# A nanobody against a bacterial type II secretion system protein E domain

The starting design was a 120-residue nanobody (VHH), modelled against a bacterial type II secretion system protein E domain-containing protein. All structures and binding outcomes here were predicted by computer, and none was measured.

Target sequence: MHFETILPFLRPIEHLILDPDISEIMVNSGSQIFIERDGQLMQVAGITISEQALCAAVKNIARRLGDDISEAKPILDSRLPDGSRVAAVLPPCSIDGITLTIRKFNPGISEWLT

Starting nanobody: QVQLQESGGGLVQAGGSLRLSCAASGSISGIIITGWYRQAPGKQRELVAAINSKGSTYYANSVKGRFTISRDNAANTVYLQMNSLKPEDTAVYYCNVLLRVSPGKEEDYWGQGTQVTVSS

Residues are numbered sequentially along each chain, without an antibody numbering scheme.

The nanobody used all three CDRs. In CDR1, I32 rested on target R37, and I33 on target H15 and D19. CDR2 gathered around target W112 and reached the acidic target residues D19, D21 and D38. CDR3 ran alongside a target strand, making backbone hydrogen bonds with its Q43 and A45. Framework residues Y37 and L47 met the target helix at H15 and E14, respectively.

Each variant was made from, and compared with, the best design so far, called the template.

## 1. K54→R

There was reason to expect that K54→R would make binding much weaker. This CDR2 lysine lay against target D21 and formed salt bridges with target D21 and D38. Arginine kept all of that, so the contacts did not explain the loss. The template retained lysine.

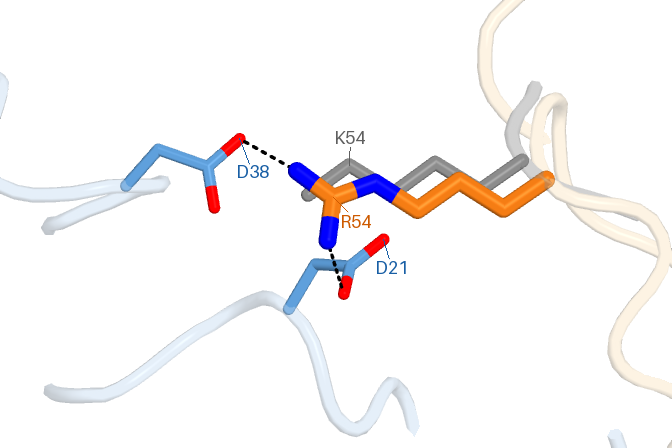
K54→R beside target D21 and D38, with the old side chain gray, the new one orange and target residues blue. Here and below, any dashes link polar atoms that lie close in one sampled model; some don't hold up in repeat predictions, and the text doesn't count them.

## 2. I33→Y

The I33→Y variant was dropped, with far poorer predicted binding. In CDR1, isoleucine had packed against target H15 and D19, whereas the tyrosine variant could not be placed reliably on the target. The larger ring may have been hard to accommodate among this template's other side chains.

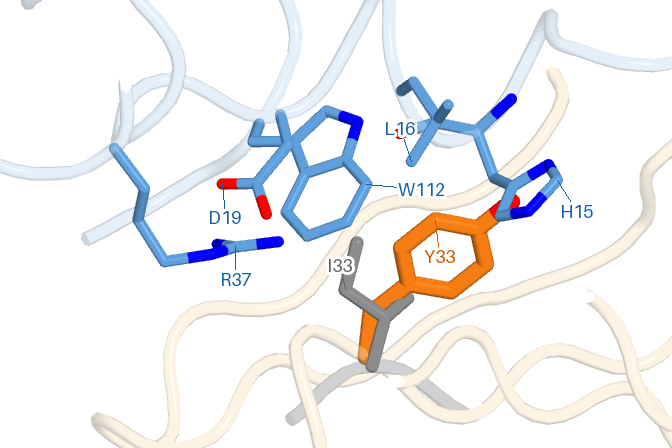
I33→Y, overlaid on the earlier pose, with target H15, D19 and W112.

## 3. D108→N

With D108→N, predicted binding was essentially unaffected. Like aspartate, the CDR3 asparagine hydrogen-bonded to target H15, paired with the backbone of target A45 and leaned on target G46 and I47. The charge therefore seemed dispensable. Elsewhere, changes included a new contact between binder I33 and target W112, and the loss of binder N52's hydrogen bonds. The template kept D108.

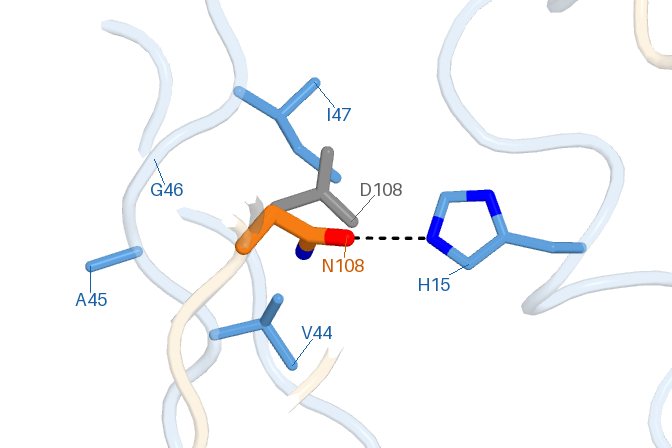
D108→N with target H15, A45, G46 and I47.

## 4. E106→Y

E106→Y caused modelled binding to deteriorate sharply against the template. The CDR3 glutamate had touched target M42, formed a salt bridge with target R37 and paired with the backbone of target Q43 and A45. No dependable pose emerged with tyrosine. In this template, a neutral ring apparently could not stand in for the charge pair, and E106 stayed.

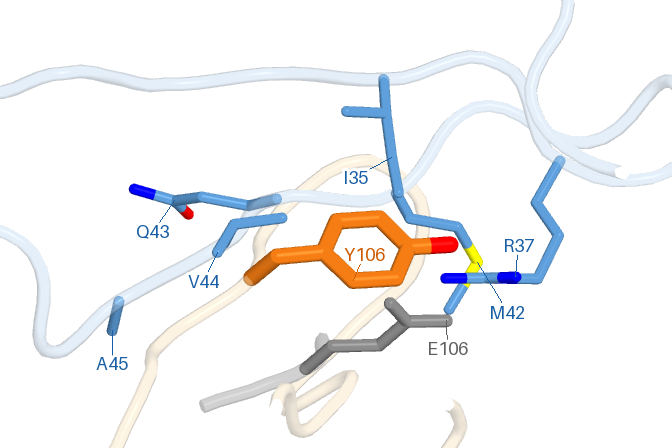
E106→Y, overlaid on the earlier pose, with target I35, R37 and M42.

## 5. E106→Q

E106→Q was expected to make binding far weaker, and it was not kept. Glutamine is nearly the shape of glutamate but cannot form a salt bridge with target R37. This variant also lacked a credible pose, supporting the inference that this template relied on the charge at 106.

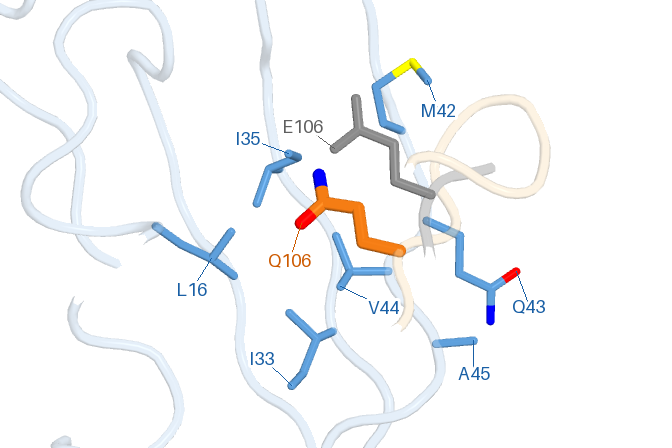
E106→Q, overlaid on the earlier pose, with target I35 and M42 through A45.

## 6. G104→P

The G104→P variant was discarded, as it was predicted to bind much worse. The CDR3 glycine had made a backbone hydrogen bond with target Q43. Proline lacks an amide hydrogen and restricts the backbone, either of which could have disrupted that pairing, though no trustworthy pose was available to show it.

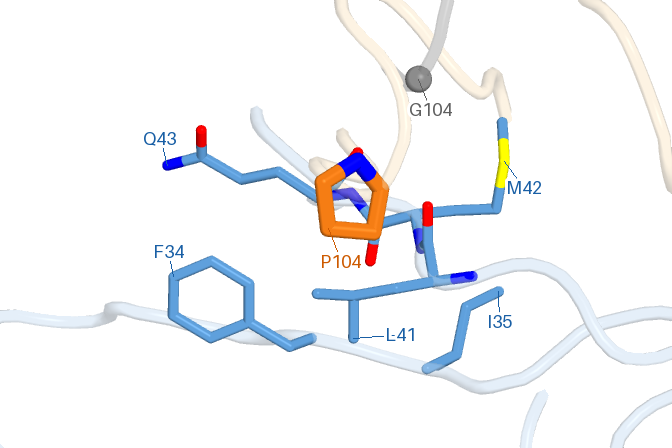
G104→P, overlaid on the earlier pose, with target L41, M42 and Q43.

## 7. I32→V

With I32→V, predicted binding improved, and the variant became the template. Both side chains at this CDR1 position packed against target R37. Valine is shorter by a carbon and may have fitted more easily, but the unchanged contact offered no clear explanation.

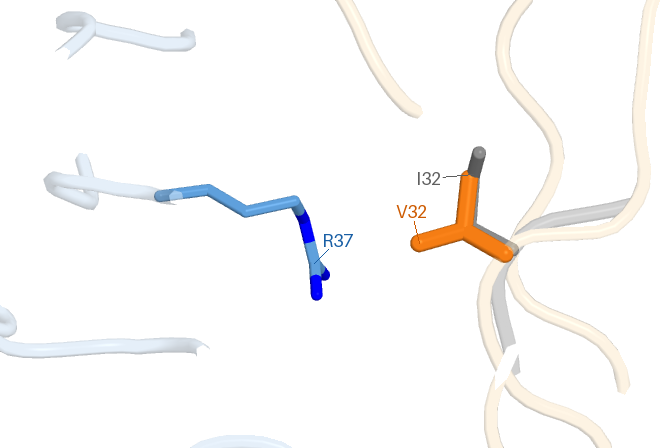
I32→V beside target R37.

## 8. K105→L

K105→L improved computed binding over the template and was carried forward with V32. The CDR3 lysine had only grazed target M42, Q43 and A45, while leucine settled against Q43. A compact nonpolar side chain probably covered this part of the strand better than a flexible, charged one.

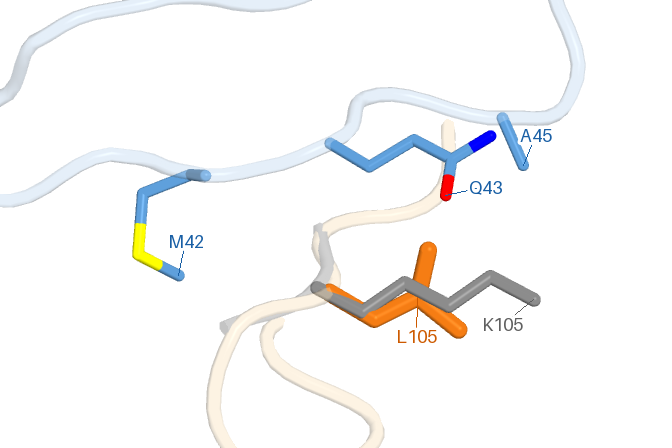
K105→L with target M42, Q43 and A45.

## 9. I51→V, N52→K and G104→Y

There was reason to expect weaker binding from I51→V, N52→K and G104→Y together, so none was kept. In CDR2, position 51 remained marginal to target W112. K52 replaced asparagine's hydrogen bonds to target D19 and D21 with salt bridges, but brought its positive charge near target R37. Binder K54 also lost its salt bridge to target D38, and binder V32 its contact with R37. In CDR3, Y104 preserved the backbone bond to target Q43. Charge repulsion may have outweighed the new pairing, although no mutation was tested separately.

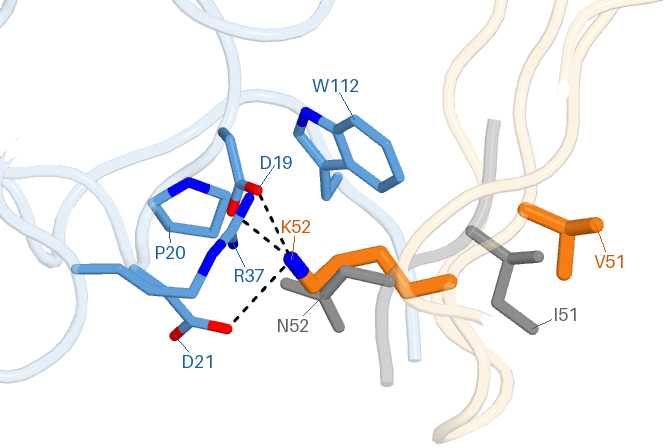
N52→K and I51→V with target D19, D21, R37 and W112.

## 10. A50→I, N52→D and T57→V

The variant combining A50→I, N52→D and T57→V in CDR2 was dropped for much worse predicted binding. I50 still lay on target W112, and V57 added side-chain contact to the backbone pairing with target L113. D52, however, lost the hydrogen bonds to target D19 and D21, and binder K54 again parted from target D38. An acid among the target's acids was a plausible cause, but was not isolated.

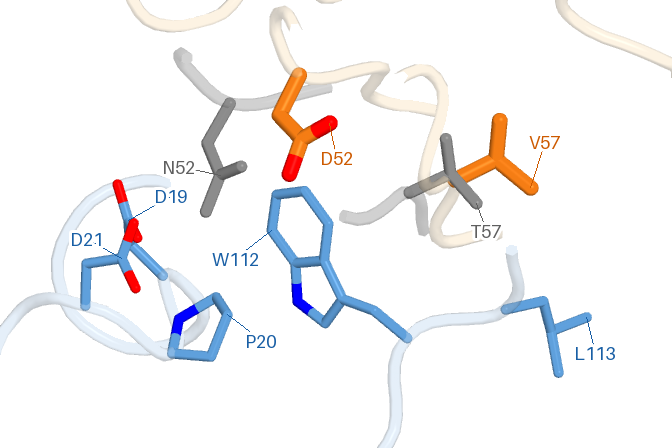
N52→D and T57→V with target D19, D21, W112 and L113.

## 11. I33→Y, G104→D and E106→Y

With I33→Y, G104→D and E106→Y combined, predicted binding improved, and all three entered the template. Y33 packed against target H15 and W112, where this template's isoleucine had touched target D19. D104 maintained the backbone bond to target Q43. Y106 gave up the salt bridge but spread across target I35, R37, M42 and V44, with its backbone pairing intact.

Binder S53 gained a hydrogen bond to target R37, and the backbone of binder P103 gained one to target Q40. Binder R100 no longer sat close to the like charge of R37, while contacts with target E14 and L18 were lost.

Each tyrosine had been strongly unfavorable alone, before V32 and L105 were present. Their value thus appeared to depend on their surroundings, and no single mutation could be credited.

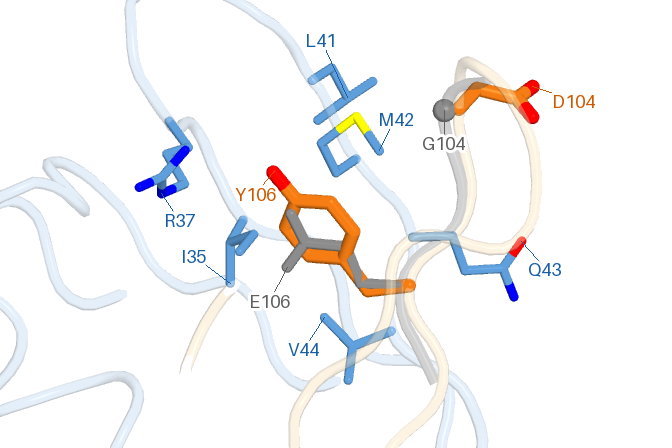
E106→Y and G104→D with target I35, R37, M42, Q43 and V44.

## 12. Y106→F

Y106→F made modelled binding deteriorate steeply, and tyrosine stayed. Phenylalanine removed only the hydroxyl from the ring covering target I35, R37, M42 and V44, yet no convincing pose was found. This suggested a role for the hydroxyl, although tyrosine's contacts included no side-chain hydrogen bond to explain it.

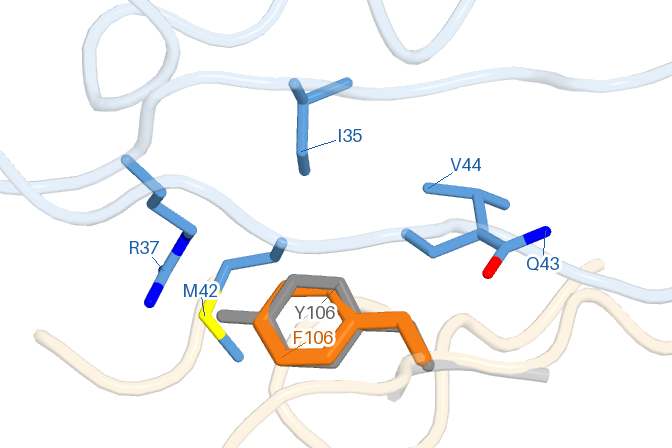
Y106→F with target I35, R37, M42 and V44.

## 13. Y33→D

Y33→D was expected to weaken binding greatly, so it was rejected. Aspartate lost the ring's packing against target H15 and W112 and put a negative charge near target D19. Lost surface contact and repulsion probably both contributed, and new contacts between binder Y37 and target H15 did not compensate.

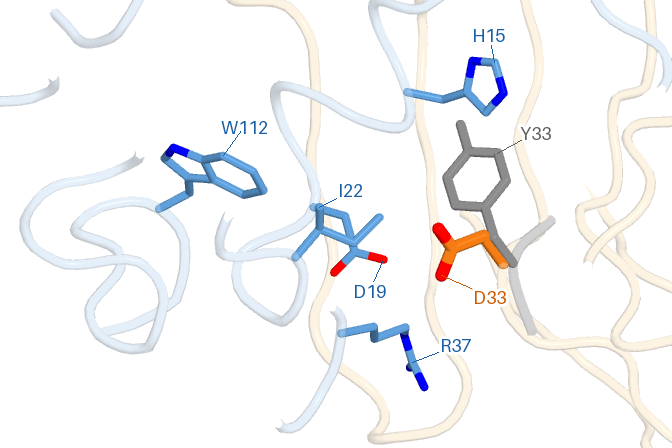
Y33→D with target H15, D19 and W112.

## 14. Y106→Q

The Y106→Q variant was set aside, with far weaker predicted binding. Glutamine kept the backbone pairing, touched target M42 and hydrogen-bonded to target R37. It no longer covered target I35 or V44, and binder S53 lost its bond to R37. A polar link apparently could not replace tyrosine's broad coverage.

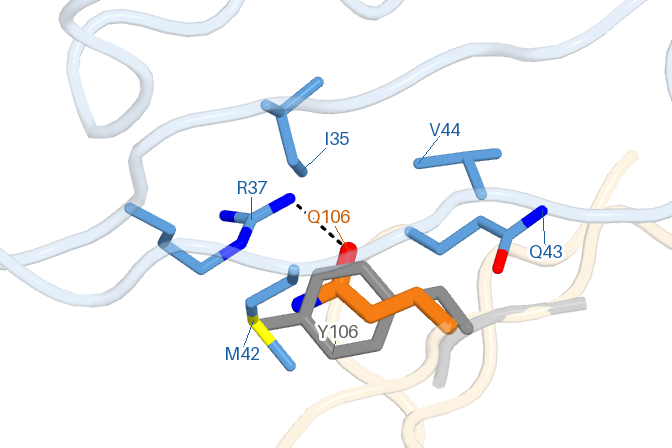
Y106→Q with target I35, R37, M42 and V44.

## 15. N96→L

With N96→L, computed binding was about the same. At the base of CDR3, asparagine had merely brushed target H15, whereas leucine packed against it, as did binder D108 in this variant. The added contact brought no evident benefit, and the template retained N96.

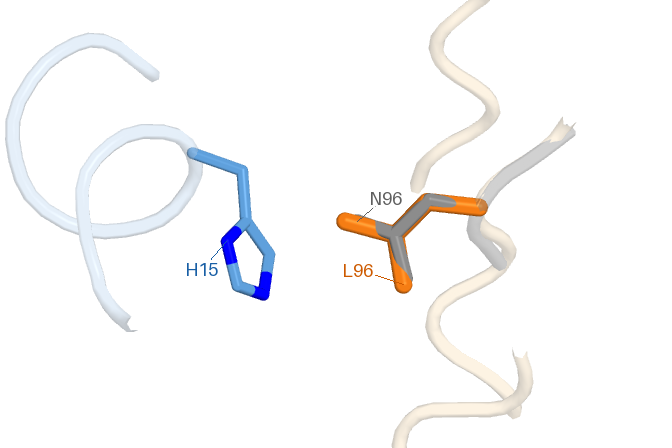
N96→L beside target H15.

## 16. Y106→S

Y106→S left predicted binding far below that of the template, which was unchanged. Serine preserved the backbone pairing and contact with target M42, but did not reach target I35, R37 or V44. Binder R100 again lay near R37's positive charge. A hydroxyl without the ring seemed insufficient.

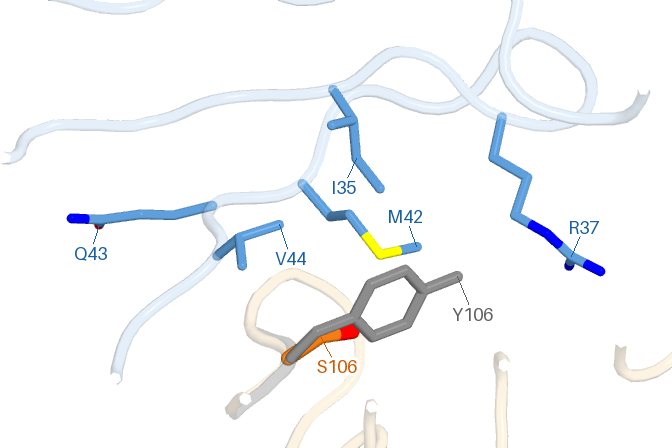
Y106→S with target I35, R37, M42 and V44.

## 17. P103→S, L105→R and Y106→N

There was reason to expect much weaker binding from P103→S, L105→R and Y106→N, and they were not adopted. The original CDR3 residues had supplied a backbone bond to target Q40, packing on target Q43 and the ring over the strand, respectively. The variant gave no reliable pose. Losing Y106 might have been enough, given the single replacements, but the other mutations could have contributed.

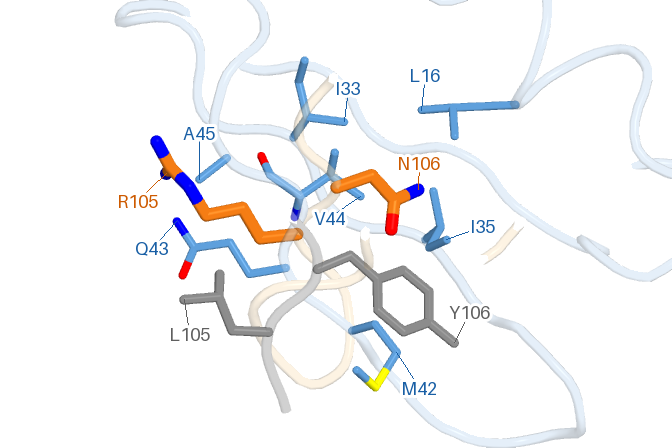
Y106→N and L105→R, overlaid on the earlier pose, with target I35 and M42 through A45.

## The resulting design

The best design was variant 11, carrying I32→V, I33→Y, G104→D, K105→L and E106→Y. It had a confidently modelled interface and was predicted to bind far better than the starting nanobody.

Final sequence: QVQLQESGGGLVQAGGSLRLSCAASGSISGIVYTGWYRQAPGKQRELVAAINSKGSTYYANSVKGRFTISRDNAANTVYLQMNSLKPEDTAVYYCNVLLRVSPDLYEDYWGQGTQVTVSS

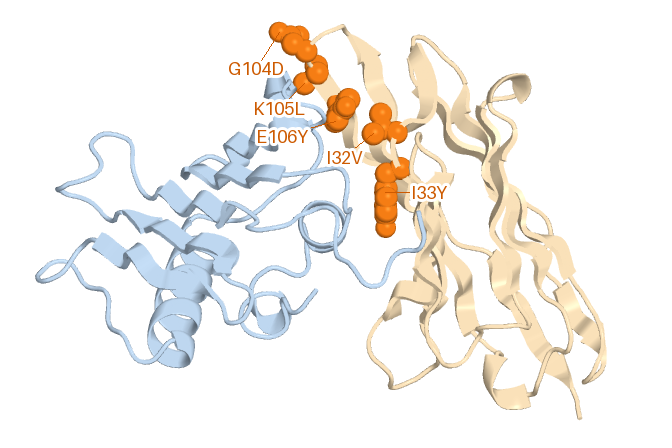
The final complex, with the target pale blue, the binder pale orange and side chains that differ from the start as orange spheres.

## What the predictions favored

Along the target strand, the predictions favored CDR3 backbone pairing from binder positions 104, 106 and 108 to target Q43 and A45, with nonpolar L105 against Q43. In the final setting, position 106 needed tyrosine over target I35, R37, M42 and V44, and phenylalanine, glutamine and serine were all poor substitutes. Position 104 accommodated glycine or, in combination, aspartate, while proline was disfavored. Position 108 accepted either aspartate or asparagine beside target H15.

In CDR1, the preferred residues were a small hydrophobic V32 on target R37 and an aromatic Y33 against target H15 and W112. CDR2 completed the packing on W112 through A50, N52 and Y58. It met the target's acidic patch best with neutral, hydrogen-bonding N52 at D19 and D21, and with lysine rather than arginine at 54, bridging D21 and D38.

The predictions argued against an acid near target D19 and, less firmly, against positive charge near target R37. They favored keeping Y33, D104 and Y106 together on the V32 and L105 background, since either tyrosine added alone to the starting design had sharply weakened predicted binding.